Reshaping a minibinder against a Bacillaceae thiamine-binding domain

A glutamate on a loop was the most distinctive residue of the site, with a cluster of the binder's basic side chains gathered around it. The target was a thiamine-binding protein domain-containing protein from Bacillaceae, possibly just one domain of it, and the binder was a three-helix design of 67 residues. All structures were computed, as was every verdict on whether a change helped, hurt or left binding alone; nothing was measured.

Target sequence: MSTVLAGIQLLPNLKEDHTGGMIDHSLQLVEKSGLRYEVGPLETVVEGDLDSVMSLIQSIQEDAIQTGADELLSHVKIHYRKDGVSFEDKK

Starting design: GESIREKARRIVRRSPNEAVGHQGGIAYLVMRLVRETGRDSFEDIERLTREAARMVLQVRAEVRAEQ

Predicted complex (target, then binder):
């Protein structure tokens, strides 16, 4: 099973006190996905098979709009290798 | 309003255990810079993210020096 790493930066167009809440809600989606993840100051990195990672990213986009963002700028970086990429590979 | 630098100081003080504060606070600073500059290309977002992170780090050093 080949895993990818995806760095996900979410930049919603919301007021300050709503921006943090939206990002926290998105992190709940990440946690519920069951994928391994690390939260950093600029982005959240997830590890998983490509289909699961892409589905999670899609859910996050849809959820942000449904919870009140007028727009969401998302920077997503994906590292994909035939033999897989893991958090341990990025040390 | 609060200046971007004053906002960065609040982010640092709310999250004293984190080097750059909560992800949400930095996301807000980036989007504020986007709206103030009118620049929102993907390259601009990366540059503004580095700018926001650098500002938070510099302010963190200043806050620590005050204590």
């Amino acid at each position: 099973m080949s895993t990818v790493l995806a760095g996900i930066q979410l930049l919603p167009n919301l007021k300050e006190d709503h921006t943090g809440g939206m990002i926290d809600h998105s992190l709940q989606l990440v946690e519920k996905s069951g994928l391994r993840y690390e939260v950093g100051p600029l982005e959240t990195v997830v590890e998983g098979d490509l289909d699961s990672v892409m589905s999670l990213i899609q859910s996050i986009q849809e959820d942000a709009i449904q919870t009140g963002a007028d727009e969401l700028l998302s920077h997503v970086k994906i590292h994909y290798r035939k033999d897989g990429v893991s958090f341990e590979d990025k040390k | 309003g609060e200046s971007i630098r004053e906002k960065a100081r609040r982010i640092v003080r709310r999250s004293p255990n984190e080097a750059v504060g909560h992800q949400g606070g930095i996301a807000y600073l980036v989007m504020r810079l986007v709206r103030e500059t009118g620049r929102d290309s993907f390259e601009d977002i990366e540059r503004l993210t580095r700018e926001a992170a650098r500002m938070v780090l510099q302010v963190r050093a200043e806050v620590r020096a005050e204590q």

On binder helix 1, K7, R10 and R14 formed salt bridges with that glutamate, target E16. On helix 2, Q23 hydrogen-bonded to target T44 and the backbone of G40 and E43, while V30 and M31 covered target L11. Helix 3 lay against target Q9, L42, L73 and H75. This design was the first reference, the best so far, on which substitutions were made and against which they were judged.

Round 1 combined A27I and Y28H on helix 2 and ranked worse. Binder A27 had grazed target L10, L11, T19 and I23, and Y28 had rested on target K15, E16 and T19. The variant could not be placed reliably, so crowding by isoleucine and poorer coverage by histidine were only possible explanations.

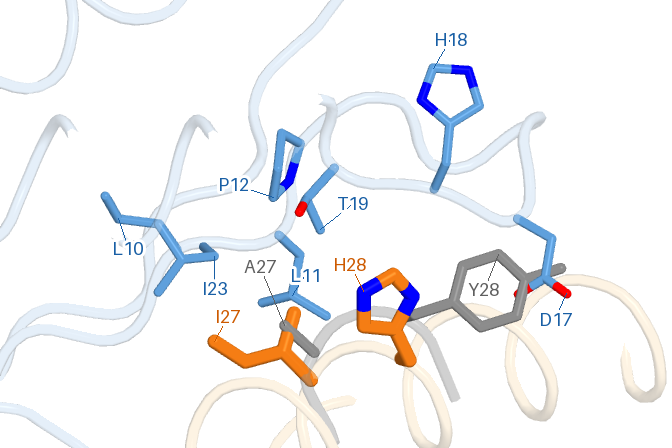
Binder A27I and Y28H near target L10, L11, T19 and I23, with old side chains gray, new ones orange and target residues blue. These views use one predicted model apiece and draw its polar contacts as dashes; the description keeps to bonds found in a majority of the models.

Round 2, with G21L, G24Y and Y28K, was predicted to impair binding. Binder G21 had made no consistent contact, but G24 sat close to target T19, G20 and I23, where a tyrosine may not have fitted. Lysine also removed the aromatic ring at binder position 28. No dependable pose emerged to separate these effects.

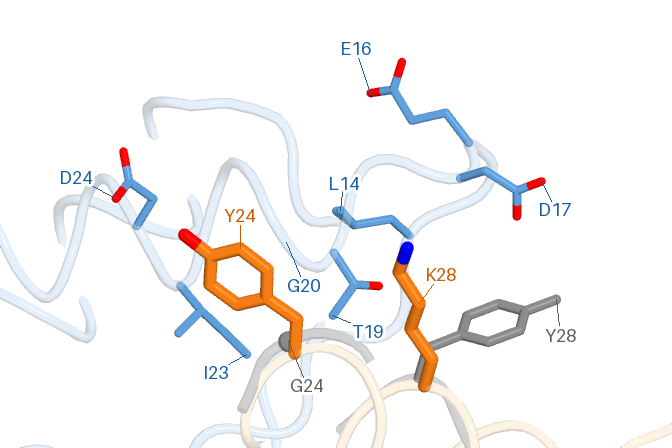
Binder G24Y and Y28K with target E16, T19, G20 and I23.

In round 3, I45K was made alone, and computed binding went down. The isoleucine on helix 3 had leaned on target L73, and the new complex was too uncertain to read. Trading a branched hydrophobic side chain for a flexible, charged one presumably weakened that patch in this background.

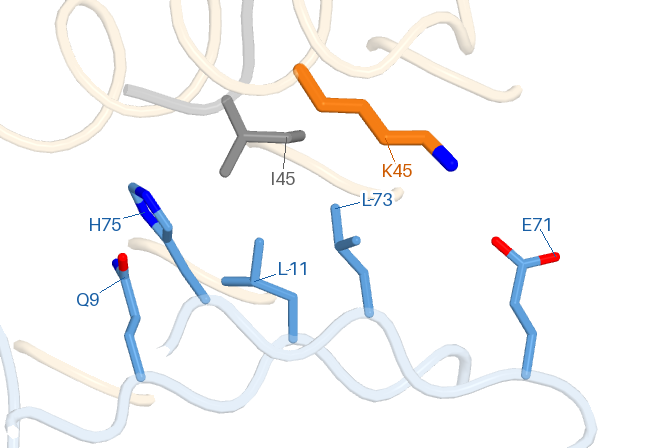
Binder I45K beside target E71, L73 and H75.

Round 4 introduced R14K, V20A and F42Y and ranked about the same. Binder position 14 lost its salt bridge to target E16, and A20 and Y42 only brushed the target. Binder A19 and H22 gained contacts along target V39 to P41, while I26 and T49 left target L42. Gains and losses may have cancelled, and the reference was kept.

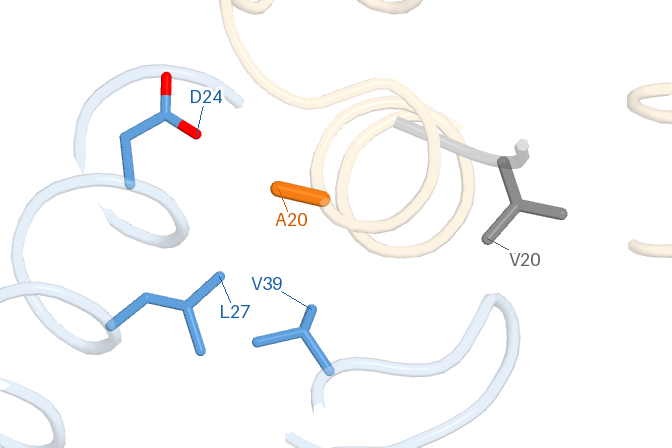
Binder V20A near target D24, L27 and V39, with the old binder laid onto the new pose.

A27E, in round 5, made the design less likely to bind, by the model. There was no trustworthy pose, but the alanine had faced a largely nonpolar surface including target L10, L11 and I23. A carboxylate there would probably have lacked both room and a compensating charge.

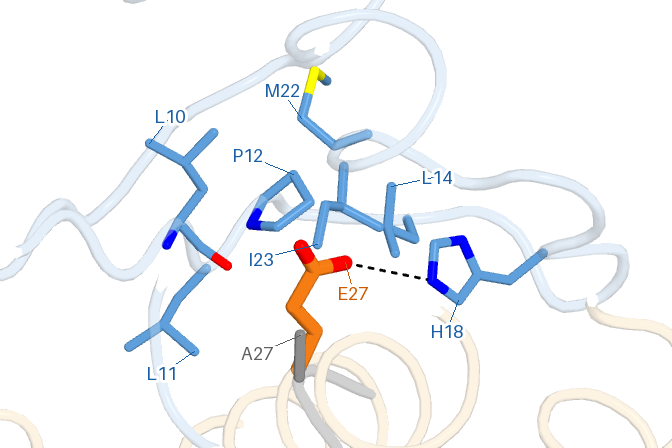
Binder A27E among target L10, L11, P12 and I23.

Round 6 brought Q23N, I45T and E46T, and ranked worse. Asparagine is a methylene shorter than glutamine and may have fallen short of the hydrogen-bond partners at target G40, E43 and T44. Binder I45 and E46 had also touched target L73 and H75, however, and the uncertain structure left the cause unresolved.

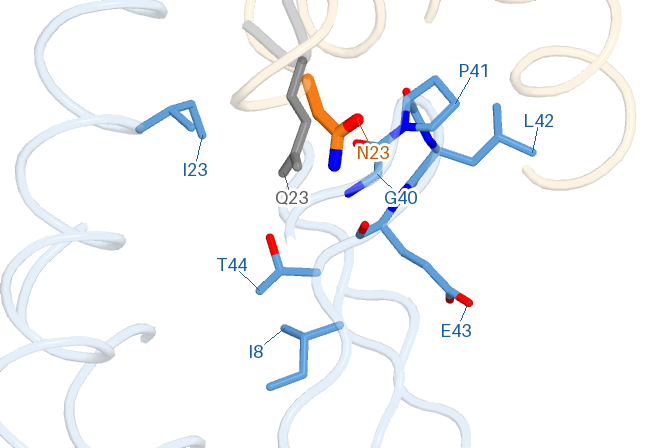
Binder Q23N with target I23 and the stretch from G40 to T44.

With G24Y, A27M and I45D in round 7, computed binding fell sharply. The binder could not be positioned with confidence. Bulky side chains had replaced small ones where helix 2 approached the target closely, and a charge had replaced the hydrophobic partner of target L73; either could have been costly.

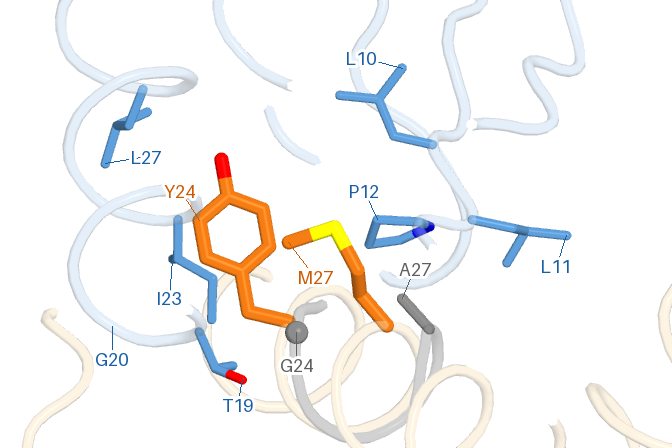
Binder G24Y and A27M against target L10, L11, T19, G20 and I23.

Round 8 paired H22S with G24A and was predicted to improve binding greatly. Binder S22 settled against target P41, where histidine had found no steady partner, and the new methyl of A24 met target T19. Binder A19 also reached target V39 and G40, and I11 reached target E16, although some contacts went, including the hydrogen bond from binder T49 to target Q9. Small side chains plausibly let helix 2 seat more snugly, and alanine favors a helix more than glycine does. Neither substitution was tested alone, and both entered the new reference.

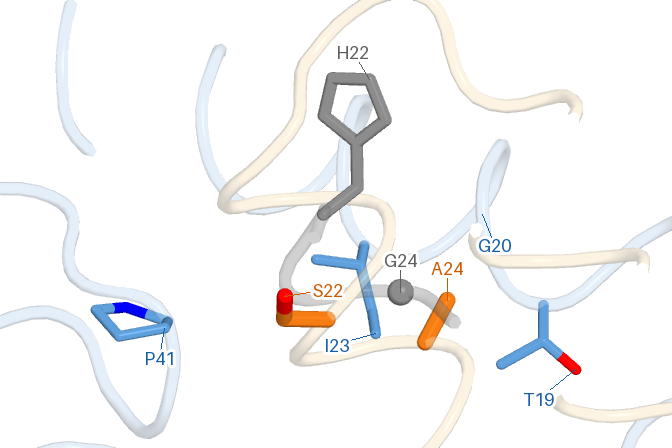
Binder H22S and G24A with target T19, G20, I23 and P41.

Round 9 tried Y28A, R35Y and I45H, which ranked far worse. Alanine removed the ring that had lain on target K15 and E16, histidine altered the partner of target L73, and binder R35 had only skimmed target N13. Lost packing was a reasonable suspicion, though no reliable pose could confirm it.

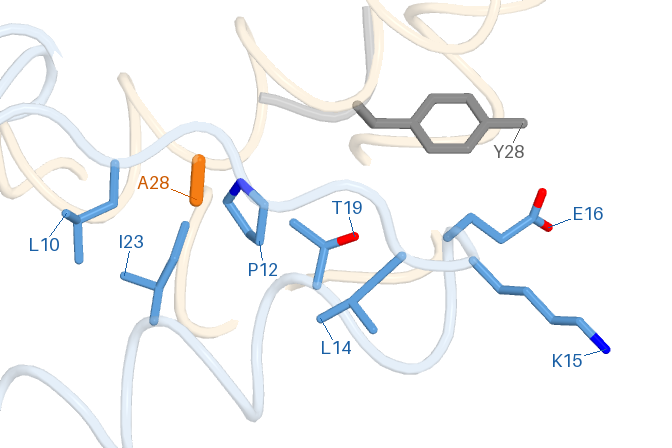
Binder Y28A near target K15, E16 and T19, with the variant laid onto the earlier design's pose.

K7Y, R10Y and I45T left computed binding essentially unchanged in round 10. The salt bridges from binder positions 7 and 10 disappeared, but Y7 lay against target E16 and hydrogen-bonded to it. Binder T45 stayed on target L73 and added a hydrogen bond to target H75. Those salt bridges thus seemed replaceable in this combination, which was not carried forward.

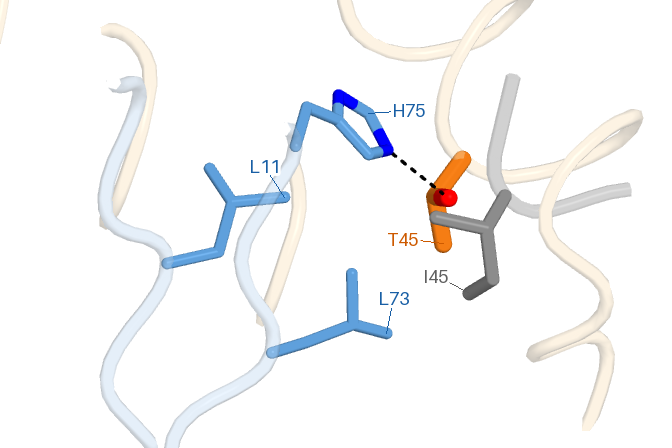
Binder I45T beside target L11, L73 and H75.

Round 11 put Q23L, I26V and A27I into helix 2, and computed binding went down steeply. Leucine could not supply glutamine's side-chain hydrogen bonds, valine shortened the partner of target L42, and isoleucine added bulk where alanine had already reached target L11. Lost polar anchoring and crowding were both plausible, but the complex was too poorly defined to tell.

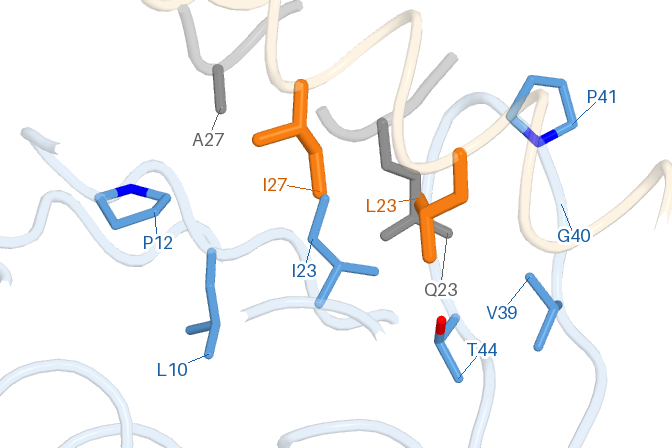
Binder Q23L and A27I near target L10, I23, G40, P41 and T44.

Round 12 made the single substitution I11V on helix 1, and the design ranked better. Valine touched target E16, as isoleucine had. The differences lay elsewhere: binder P16 and V20 met target D24, and A24 met target I23, while A19 left target G40. Removing one carbon may have let the binder settle differently against the target's helix. V11 joined the reference.

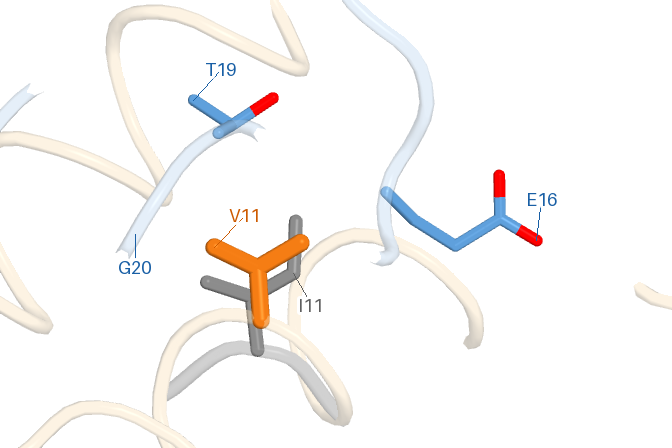
Binder I11V with target E16, T19 and G20.

In round 13, A19P, V20A and I45K were predicted to impair binding. The pose shifted, with binder position 19 leaving target V39, position 20 leaving target I23 and D24, and K7 and V11 coming off target E16. Binder K45 formed a salt bridge with target E71, but this and the other new contacts apparently did not repay the losses.

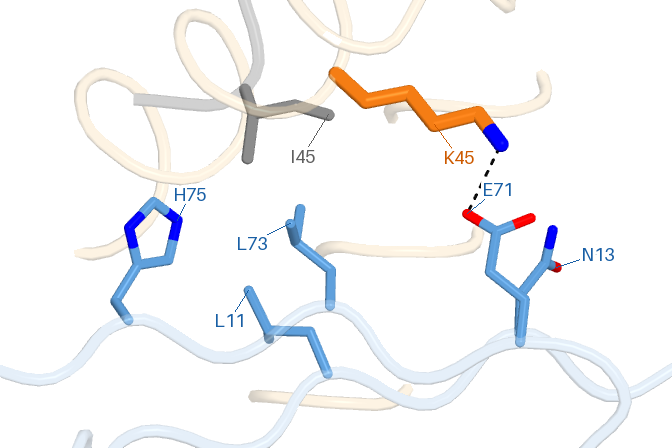
Binder I45K near target N13, E71, L73 and H75.

K7R, V11K and V20R ranked worse in round 14. The three new side chains formed salt bridges with target E16, D17 and D24, respectively. Yet the valines' packing was gone, and binder A24 lost target T19. Exposed ion pairs compete with water and may have been worth less than the close fit they replaced.

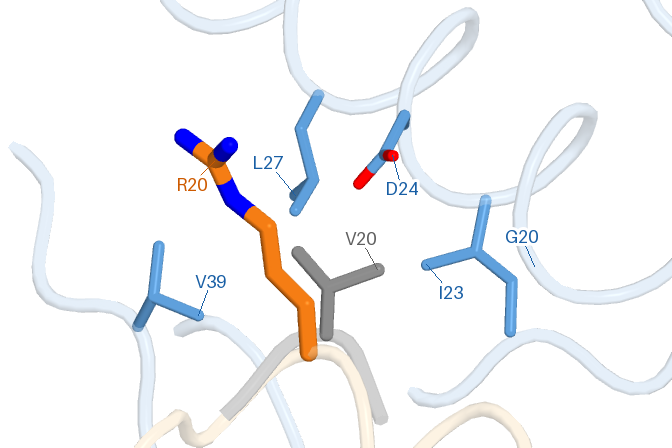
Binder V20R beside target I23, D24 and L27.

Round 15, with V20K and A27S, left the design much less likely to bind, by the model. Binder K20 lay on target L27 instead of I23 and D24, while S27 traded alanine's packing on target L11 for a hydrogen bond to the backbone of target L10. Binder A24 again lost target T19, and Q23 lost target L42, suggesting that the polar pair had disturbed the seating of helix 2.

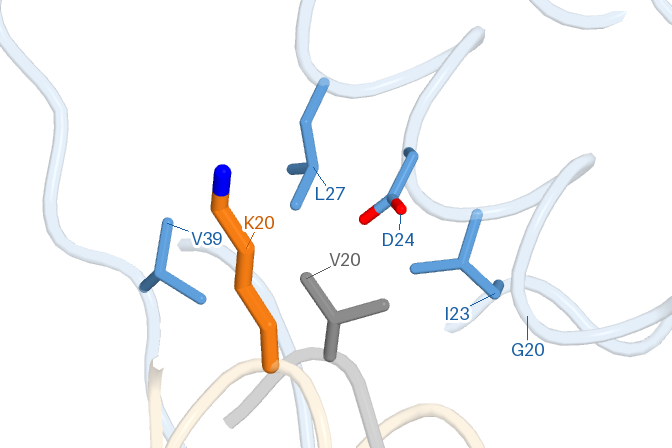
Binder V20K with target I23, D24, L27 and V39.

Round 16 combined V20A and I45K and ranked far worse. Alanine only grazed target I23 and D24, where valine had rested. Binder K45 stayed on target L73, but P16 left target D24 and T49 lost a hydrogen bond to target H75. Both patches may have loosened; since V20A had been tolerated in round 4, it could not simply take the blame.

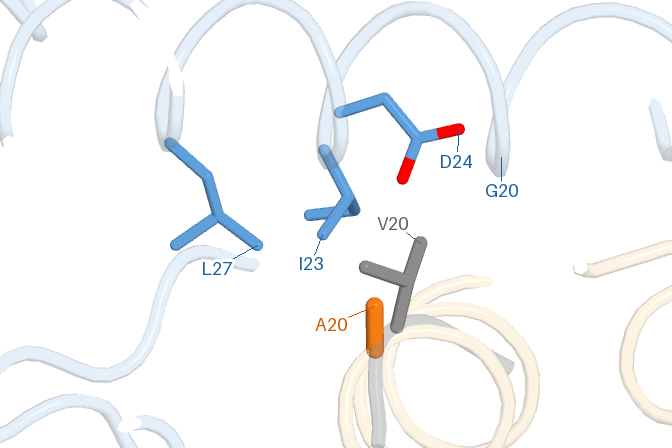
Binder V20A facing target G20, I23, D24 and L27.

With R9E, V34A and I45K in round 17, computed binding went up. Binder positions 9 and 34 had no consistent target partner before or after, and K45 kept the contact with target L73. Binder R35 gained a salt bridge to target E71, F42 reached target L73, and E2 no longer sat close to the like charge of target E16, though contacts with target I23 and D24 were trimmed. Because the other variants carrying I45K had ranked worse, its companions may have changed its setting indirectly, but the contacts did not reveal how. All three substitutions were kept.

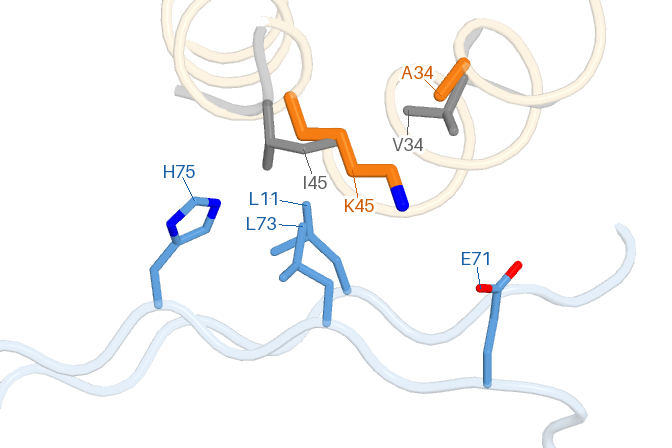
Binder I45K and V34A near target L11, E71, L73 and H75.

That design was the best overall, carrying R9E, I11V, H22S, G24A, V34A and I45K. It ranked far better than the start, and its interface was predicted with confidence.

Final design: GESIREKAERVVRRSPNEAVGSQAGIAYLVMRLARETGRDSFEDKERLTREAARMVLQVRAEVRAEQ

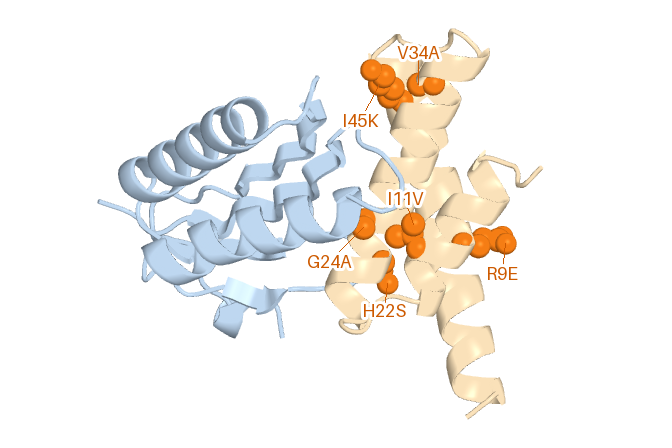
The final complex, with the target pale blue, the binder pale orange and side chains that differ from the start as orange spheres.

For this target, the predictions favored a closely seated helix 2, with glutamine at binder position 23 hydrogen-bonding to target G40, E43 and T44. Around it they favored small residues: serine at 22 against target P41, alanine at 24 against target T19, and alanine at 27 against target L11. Binder V20, I26, V30 and M31 supplied nonpolar cover for target I23, L42 and L11, and the ring of Y28 lay on target K15 and E16. On the flanks, valine was preferred to isoleucine at binder position 11, while position 45 covered target L73, accepting lysine only alongside R9E and V34A.

The predictions argued against bulk at binder positions 24 and 27, charge at 20 or 27, and giving up Q23 or Y28, although most of that evidence came from combined substitutions. Individual salt bridges to target E16 appeared replaceable, and adding ion pairs at the expense of close packing did not improve computed binding.